User: The target is a GNAT family N-acetyltransferase from Campylobacterales, and the binder is an 84-residue minibinder.

Target sequence: MIEKTYAYDVQALHQIEQEVFLNEPFALSQASFYYHVKKGMLYKAVLDGVIVGYILWLRRKNSYRLYSLAIKPEYRGQNIASQLLSESLKMLDKHTFTLEVRKSNSKAIALYEKFGFKIKKELNSYYDNEDGLWMKLER

Starting binder: MDFLFEFTFTVDGKNYRAEVFRFIELEGDDNYVIILEDLDDPGKRLFEELDPDLDDEQLKAAAKEAAEIFAKHPPDDFRVFNLN

Computed backbone of the complex, before any changes:
Amino acid sequence: MIEKTYAYDVQALHQIEQEVFLNEPFALSQASFYYHVKKGMLYKAVLDGVIVGYILWLRRKNSYRLYSLAIKPEYRGQNIASQLLSESLKMLDKHTFTLEVRKSNSKAIALYEKFGFKIKKELNSYYDNEDGLWMKLER
Amino acid sequence: MDFLFEFTFTVDGKNYRAEVFRFIELEGDDNYVIILEDLDDPGKRLFEELDPDLDDEQLKAAAKEAAEIFAKHPPDDFRVFNLN
């Protein structure tokens, strides 16, 4: 179900990005998906042969930064985001993980807290007219 | 954000310039960005974060590989980006 990505997945992954992050100013480009497929930090969720979501981590010297976690709207509520997060965390070889999230995104915040992420900073106006939260997991 | 180095290259007969910059994130980790410019259509740029866990020598090679990937899959949305 949770799998590494390949170059032939990029069109499907980019379509999910566009669907989930419609009109967001920093949506990932198709070129960025090709790059991250090669870097091996991009994982897909597959259900009945269909790519239904993805998670992208950015590698840092001492940590990983969760950059994007997206689930097709019609597949939400089936614990797919939880599975992407759980399985990708098993594959990552560092002890510190960070992310930024909209302060209003209570569902995502609750998911991250369930995995042990803790709110460490508020990020004033980090998103278009909305504050963000910086969260950190140490294991 | 600190400029590190630049280079030019050709993919499929089109000419590009890549500029690599470094900045420090909230944890003090280095982060690297690349700004790719299509020299045959000046003023249009692609801005991408790199994902290096590399020393300086490896960074140049990794930046070249990344720039070629980005150029080889050019989005229609190379953005006009003005640095002031």
């Amino acid at each position: 179900m949770i799998e590494k990505t390949y170059a032939y997945d990029v069109q499907a992954l980019h379509q999910i990005e566009q669907e989930v992050f419609l009109n967001e100013p920093f949506a990932l480009s198709q070129a960025s998906f090709y790059y991250h497929v090669k870097k091996g930090m991009l994982y897909k969720a597959v259900l009945d042969g269909v790519i239904v979501g993805y998670i992208l981590w950015l590698r840092r010297k001492n940590s990983y930064r969760l950059y994007s976690l997206a689930i097709k709207p019609e597949y939400r509520g089936q614990n797919i985001a939880s599975q992407l997060l759980s399985e990708s965390l098993k594959m990552l070889d560092k002890h510190t993980f960070t992310l930024e999230v909209r302060k209003s995104n209570s569902k995502a915040i609750a998911l991250y807290e369930k995995f042990g992420f803790k709110i460490k900073k508020e990020l004033n106006s980090y998103y278009d007219n909305e504050d963000g939260l910086w969260m950190k997991l140490e294991r | 954000m600190d400029f590190l180095f630049e280079f030019t290259f050709t993919v499929d007969g089109k000419n590009y310039r890549a500029e690599v910059f470094r900045f420090i994130e909230l944890e003090g980790d280095d982060n690297y960005v690349i700004i790719l410019e299509d020299l045959d259509d000046p003023g249009k740029r692609l801005f991408e974060e790199l994902d290096p866990d590399l020393d300086d020598e490896q960074l140049k090679a990794a930046a070249k590989e990344a720039a070629e990937i980005f150029a080889k899959h050019p989005p229609d949305d190379f953005r006009v980006f003005n640095l002031n």

What is the site like?

Advisor: On the target, a helix presents A31, S32, Y34, Y35 and H36, while nearby strands and loops carry basic R59, R60, K61, R65 and K136 alongside L58, Y67 and W134. Every structure and binding effect here is a computational prediction, not a measurement.

User: Binder E48 hydrogen-bonds to target S29 and touches S32, while binder F70 rests against target A31 and Y35. Would E48K/F70Q change binding?

Advisor: Yes, predicted binding is far weaker. The mutant has no reliable pose, so the charge reversal, the loss of a hydrophobic side chain or both could be responsible. The starting binder remains the parent sequence, the best so far and the base for the next mutant.

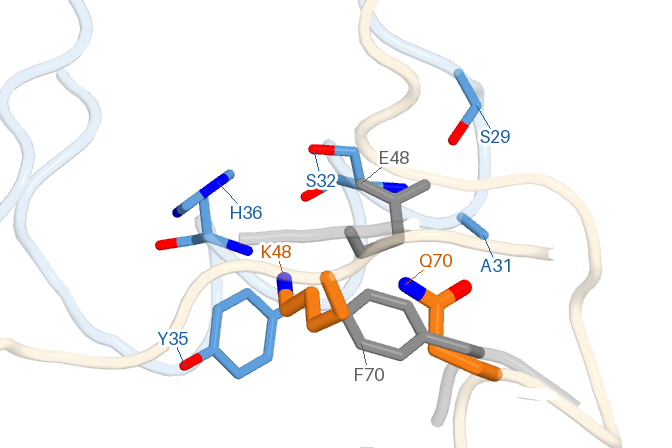
E48K/F70Q is overlaid on the earlier pose, with old side chains gray, new ones orange, and target S29, A31, S32, Y35 and H36 blue. These views use one predicted model apiece and draw its polar contacts as dashes; the text follows the consensus of the predictions, so the two can differ.

User: Binder D29 touches target R60 and hydrogen-bonds to N62 and S63. Does D29L cost us anything?

Advisor: Yes, some predicted binding is lost, so D29 stays. This mutant cannot be placed with confidence, but leucine's side chain forms no hydrogen bonds and probably suits this polar loop poorly.

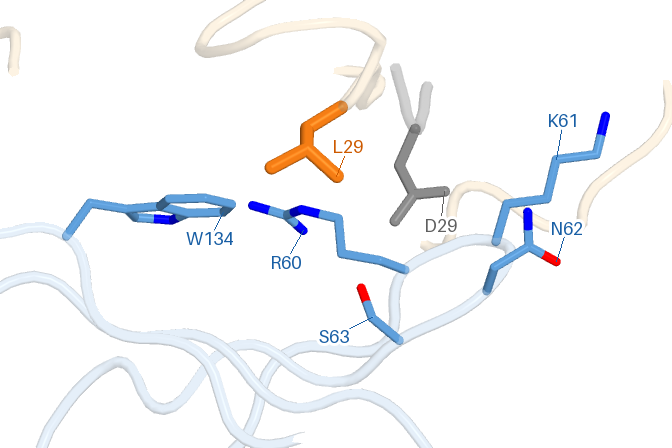
D29L is shown beside target R60, K61, N62 and S63.

User: Binder E49 forms salt bridges with target R60 and R65. Does E49Y give the target a stronger partner?

Advisor: Yes, a stronger one is predicted, and it becomes the parent sequence. Y49 lies against target L58 and Y67 and hydrogen-bonds to R65, while binder E48 gains contacts with target Y35 and H36. Tyrosine likely helps by covering hydrophobic surface while keeping a polar link to the arginine.

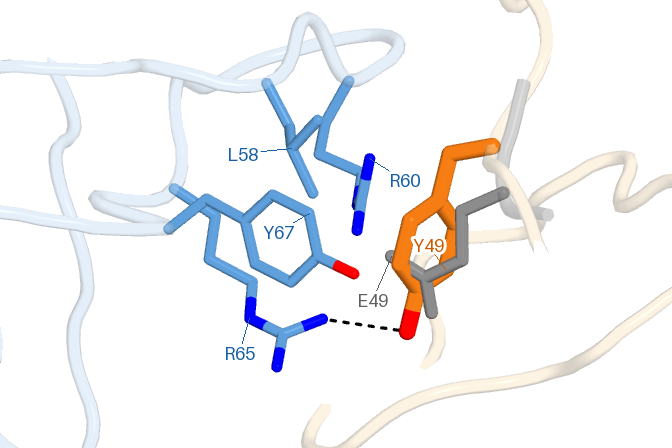
E49Y is shown among target L58, R60, R65 and Y67.

User: Binder Y49 has those contacts, and binder D51 now pairs with target K39 and R59. How would you describe the impact of Y49E/D51E?

Advisor: Strongly negative, most likely, so the parent sequence stands. No dependable pose emerges. Removing the tyrosine presumably undoes its benefit, and the effect of a longer acid at 51 cannot be separated from that.

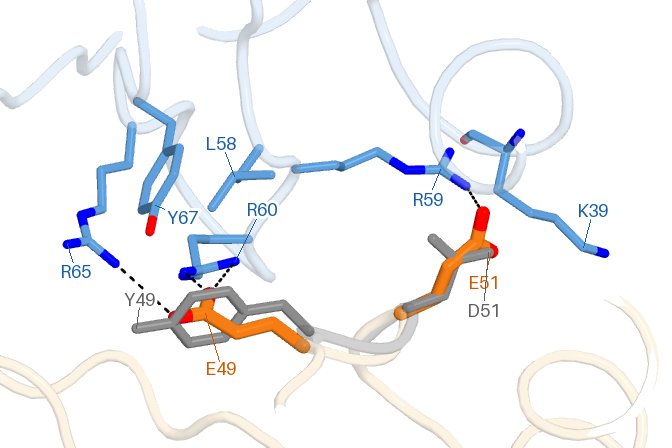
Y49E/D51E is shown with target K39, L58, R59, R60, R65 and Y67.

User: In a binder loop, E27 touches target W134 and forms a salt bridge with K136. Would the E27D mutant bind any differently?

Advisor: Yes, more weakly in the prediction, so E27 stays. D27 still touches target W134 but loses the salt bridge, perhaps through its shorter reach. Binder N31 also loses its hydrogen bond to target R60, so the cost may be spread out.

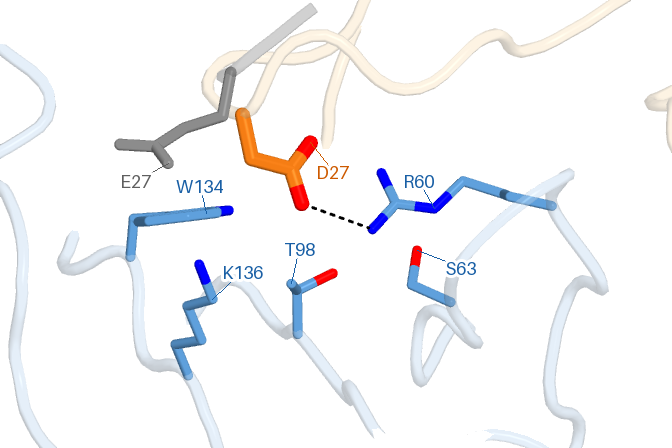
E27D is shown near target R60, S63, T98, W134 and K136.

User: Binder E25, on the second strand, pairs with target R60 and R65, while binder loop residue F81 has no steady contact. Is there a cost to E25D/F81Y?

Advisor: No, it gains predicted binding, and both substitutions enter the parent sequence. D25 only grazes target R60, and Y81 grazes target P25. Binder L26 and E27 pick up target K121 and T96 respectively, though E27 also nears the like-charged target E138. These contacts do not clearly explain the gain, and neither substitution can be credited alone.

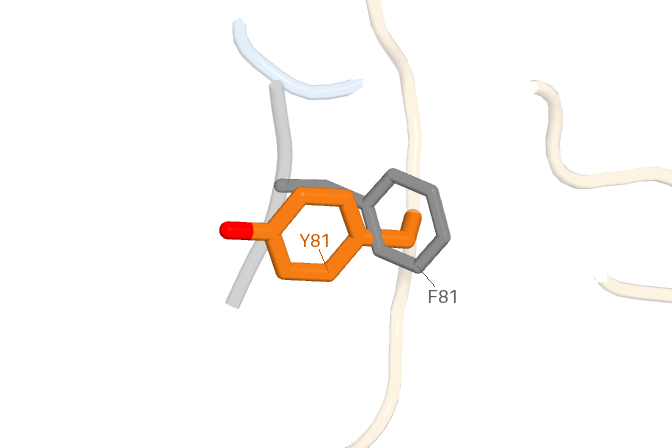
F81Y is shown with the old binder overlaid on the new pose and no target residue close enough to draw.

User: Binder loop residue H73 sits against target A31 and Y34. Does H73R make a stronger partner?

Advisor: No, a weaker one is predicted, and H73 stays. Arginine touches the same two residues. Elsewhere, binder E48 loses contact with target Y35 and binder Y49 gains some with target R65, leaving the cause unclear.

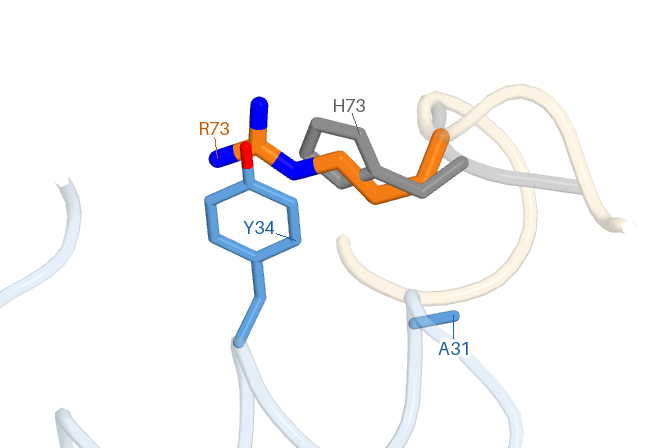
H73R is shown beside target A31 and Y34.

User: Binder E27 now touches target T96, pairs with K136 and lies near E138. What is the impact of E27D on this parent sequence?

Advisor: Negligible, most likely, so E27 is retained. Here D27 touches target W134 and keeps the K136 salt bridge. That may be why it is tolerated this time: the same substitution can fare differently as its surroundings change.

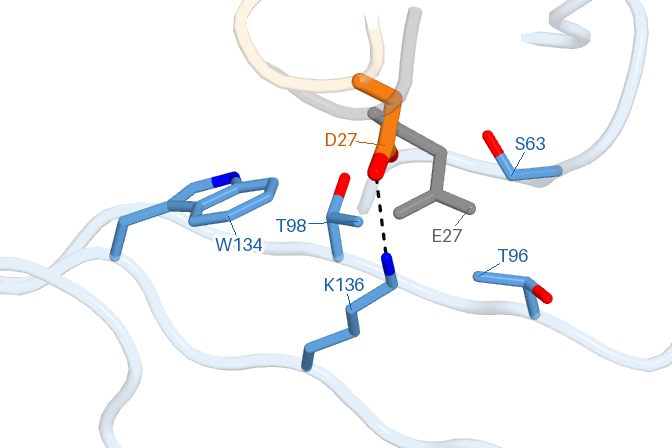
E27D is shown with target S63, T96, T98, W134 and K136.

User: Binder E27 has those same contacts, and binder E48 hydrogen-bonds to target S32 and H36 while resting on Y35 and H36. Would E27N/E48S alter binding?

Advisor: Yes, it is expected to bind more weakly and is dropped. N27 touches target T98 and W134, with a hydrogen bond to K136 replacing the salt bridge. S48 keeps only the bond to target S32. Lost charge or shorter reach could matter at either position.

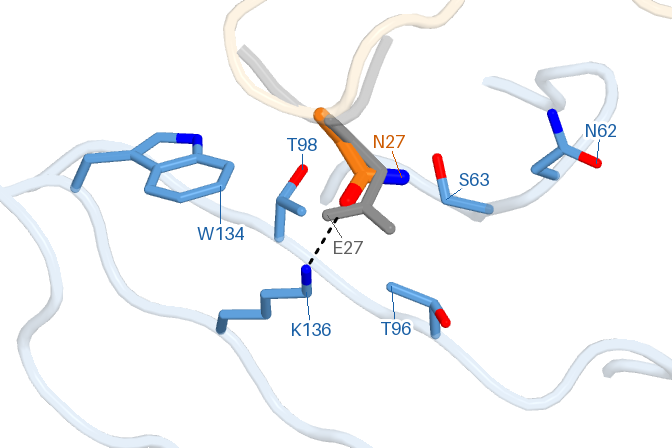
E27N is shown near target T96, T98, W134 and K136.

User: Binder L50 brushes target Y35 and R60, and binder F70 leans on target A31 and Y35. Does L50Y/F70S cost any binding?

Advisor: Yes, a large loss is predicted, and the parent sequence stands. There is no trustworthy pose. Serine may leave the target helix uncovered, or tyrosine may crowd the interface.

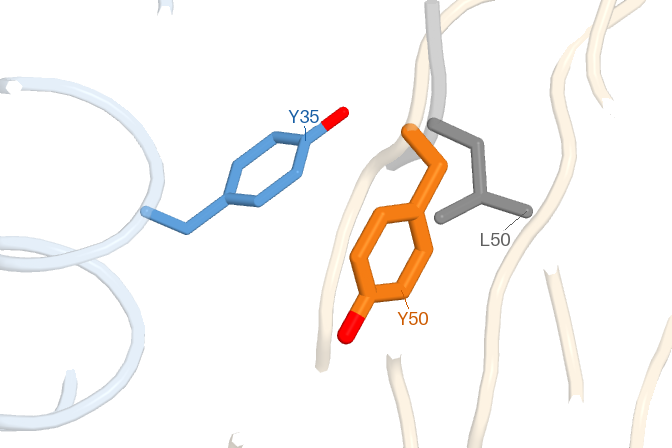
L50Y is shown beside target Y35.

User: Binder D30, on the third strand, hardly reaches target R60. Is the D30L mutant a stronger partner?

Advisor: No, an equivalent one by prediction, so D30 stays. Leucine also just skims target R60, suggesting that this position contributes little.

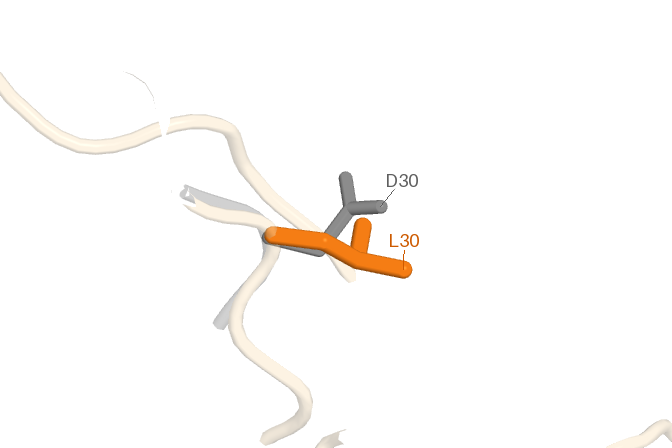
D30L is shown with no target residue near enough to draw.

User: Binder F47, on the fourth strand, lightly touches target S32 and Y67. How does F47S affect binding?

Advisor: Negligibly, most likely, and it is not carried forward. S47 grazes target S32, while binder N84 gains contacts with target F26 and Y126. The ring at 47 appears to do little at the interface.

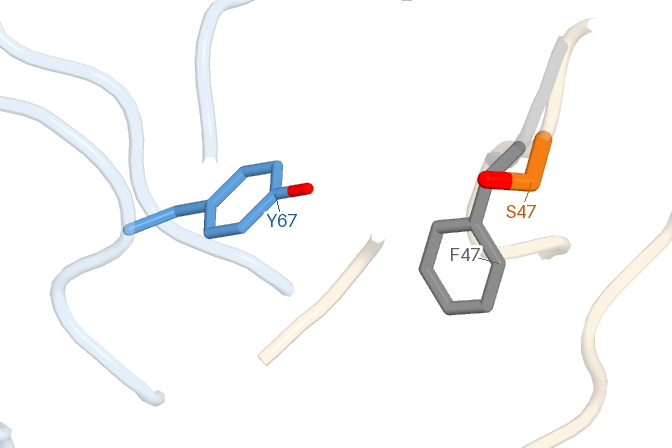
F47S is shown beside target Y67.

User: Binder N31 lies against target R60 and hydrogen-bonds to it, while binder Y81 grazes target P25. Would N31S/Y81F bind differently?

Advisor: Yes, modelled binding is weaker, so neither is kept. S31 holds the hydrogen bond but loses the packing, F81 grazes target F26, and binder L26 loses target K121. The smaller side chain at 31, the missing hydroxyl at 81 or both may be responsible.

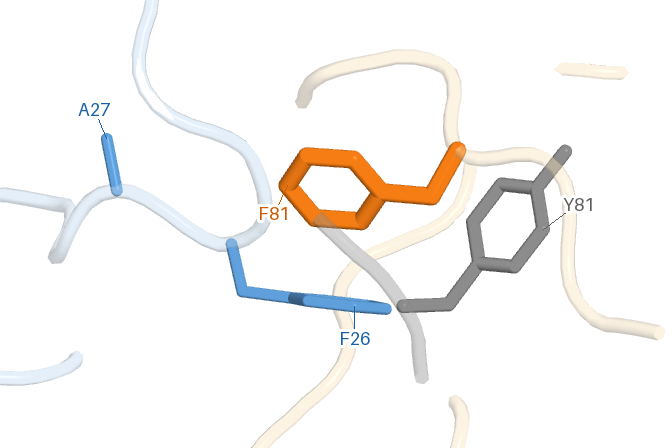
Y81F is shown near target F26 and A27, with the old binder overlaid on the new pose.

User: Binder loop residue V80 makes only glancing contact with target P25. Does V80W cost anything?

Advisor: No, predicted binding holds, though without a gain V80 stays. Tryptophan finds no lasting contact, so its extra bulk seems to go unused.

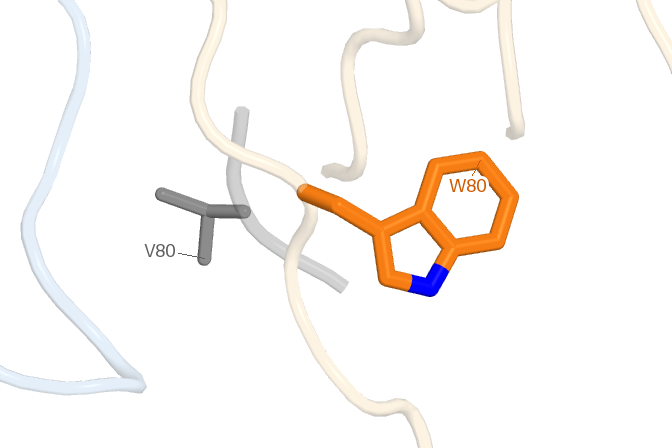
V80W is shown with the old binder overlaid on the new pose and no target residue within drawing range.

User: F70, on the binder's helix, contacts target A31 and Y35. Does F70L give the target a stronger partner?

Advisor: Yes, a stronger one is predicted, and it becomes the parent sequence. L70 touches only target A31, while the backbone of binder Y49 gains a hydrogen bond to target Y35. Binder E27 gains a bond to target S63 and loses the K136 salt bridge, so that bridge appears dispensable here. A smaller hydrophobic side chain may let the interface settle differently.

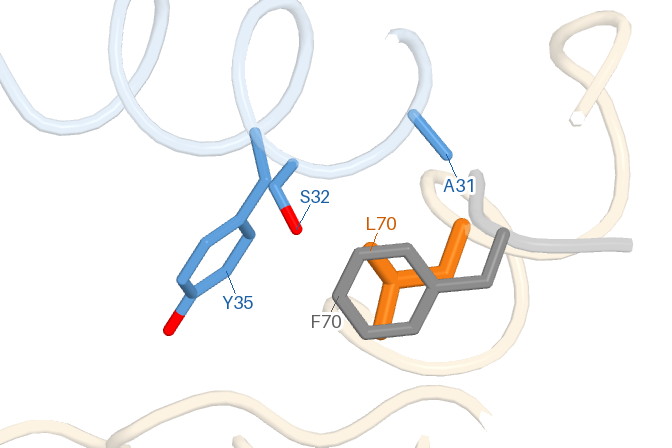
F70L is shown with target A31, S32 and Y35.

User: Binder N84 rests against target Y126. What impact does N84I have?

Advisor: Most likely a negligible one, so N84 stays. Isoleucine makes no steady contact, suggesting that this touch at the chain's end adds little.

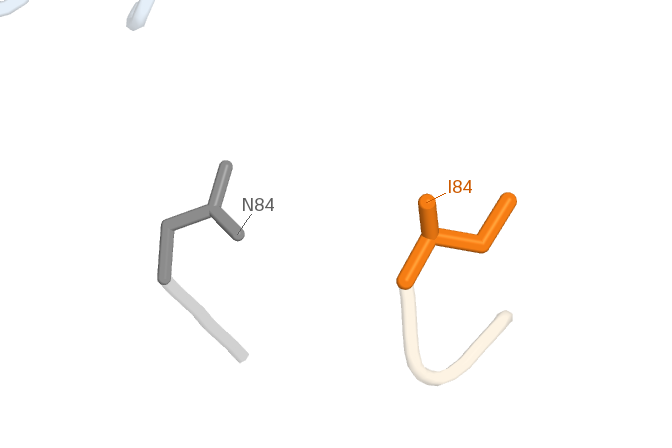
N84I is shown with the old binder overlaid on the new pose and no target residue close enough to include.

User: Which design is best overall?

Advisor: The E25D/E49Y/F70L/F81Y mutant, with far better predicted binding than the start and a confidently modelled interface.

Final binder: MDFLFEFTFTVDGKNYRAEVFRFIDLEGDDNYVIILEDLDDPGKRLFEYLDPDLDDEQLKAAAKEAAEILAKHPPDDFRVYNLN

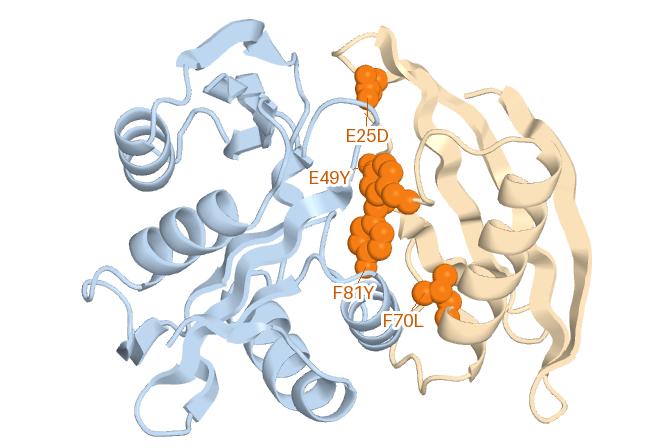
The whole complex shows the target in pale blue and the binder in pale orange, with side chains that differ from the start as orange spheres.

User: What does this target want from a binder?

Advisor: The predictions favor tyrosine at binder position 49, against target L58, Y67 and R65, and leucine at binder 70, against target A31. Each helps as a single substitution, whereas binder D25 and Y81 are supported only as a pair.

Around these, the favored design meets the target's basic residues with acidic or polar ones: binder D25 and N31 at target R60, binder D29 at target K61, and binder D51 at target K39. Binder L26 and E27 cover target W134, and binder E48 reaches target S32 and H36. Binder A66, I69 and H73 line the target helix, though the first two are never varied.

The predictions disfavor leucine at binder 29, arginine at 73 and, in one background, aspartate at 27. Polar residues at 70 and replacements at 31, 48, 50 or 51 look risky, but that evidence comes only from double mutants. The substitutions at peripheral positions 30, 47, 80 and 84 make little predicted difference.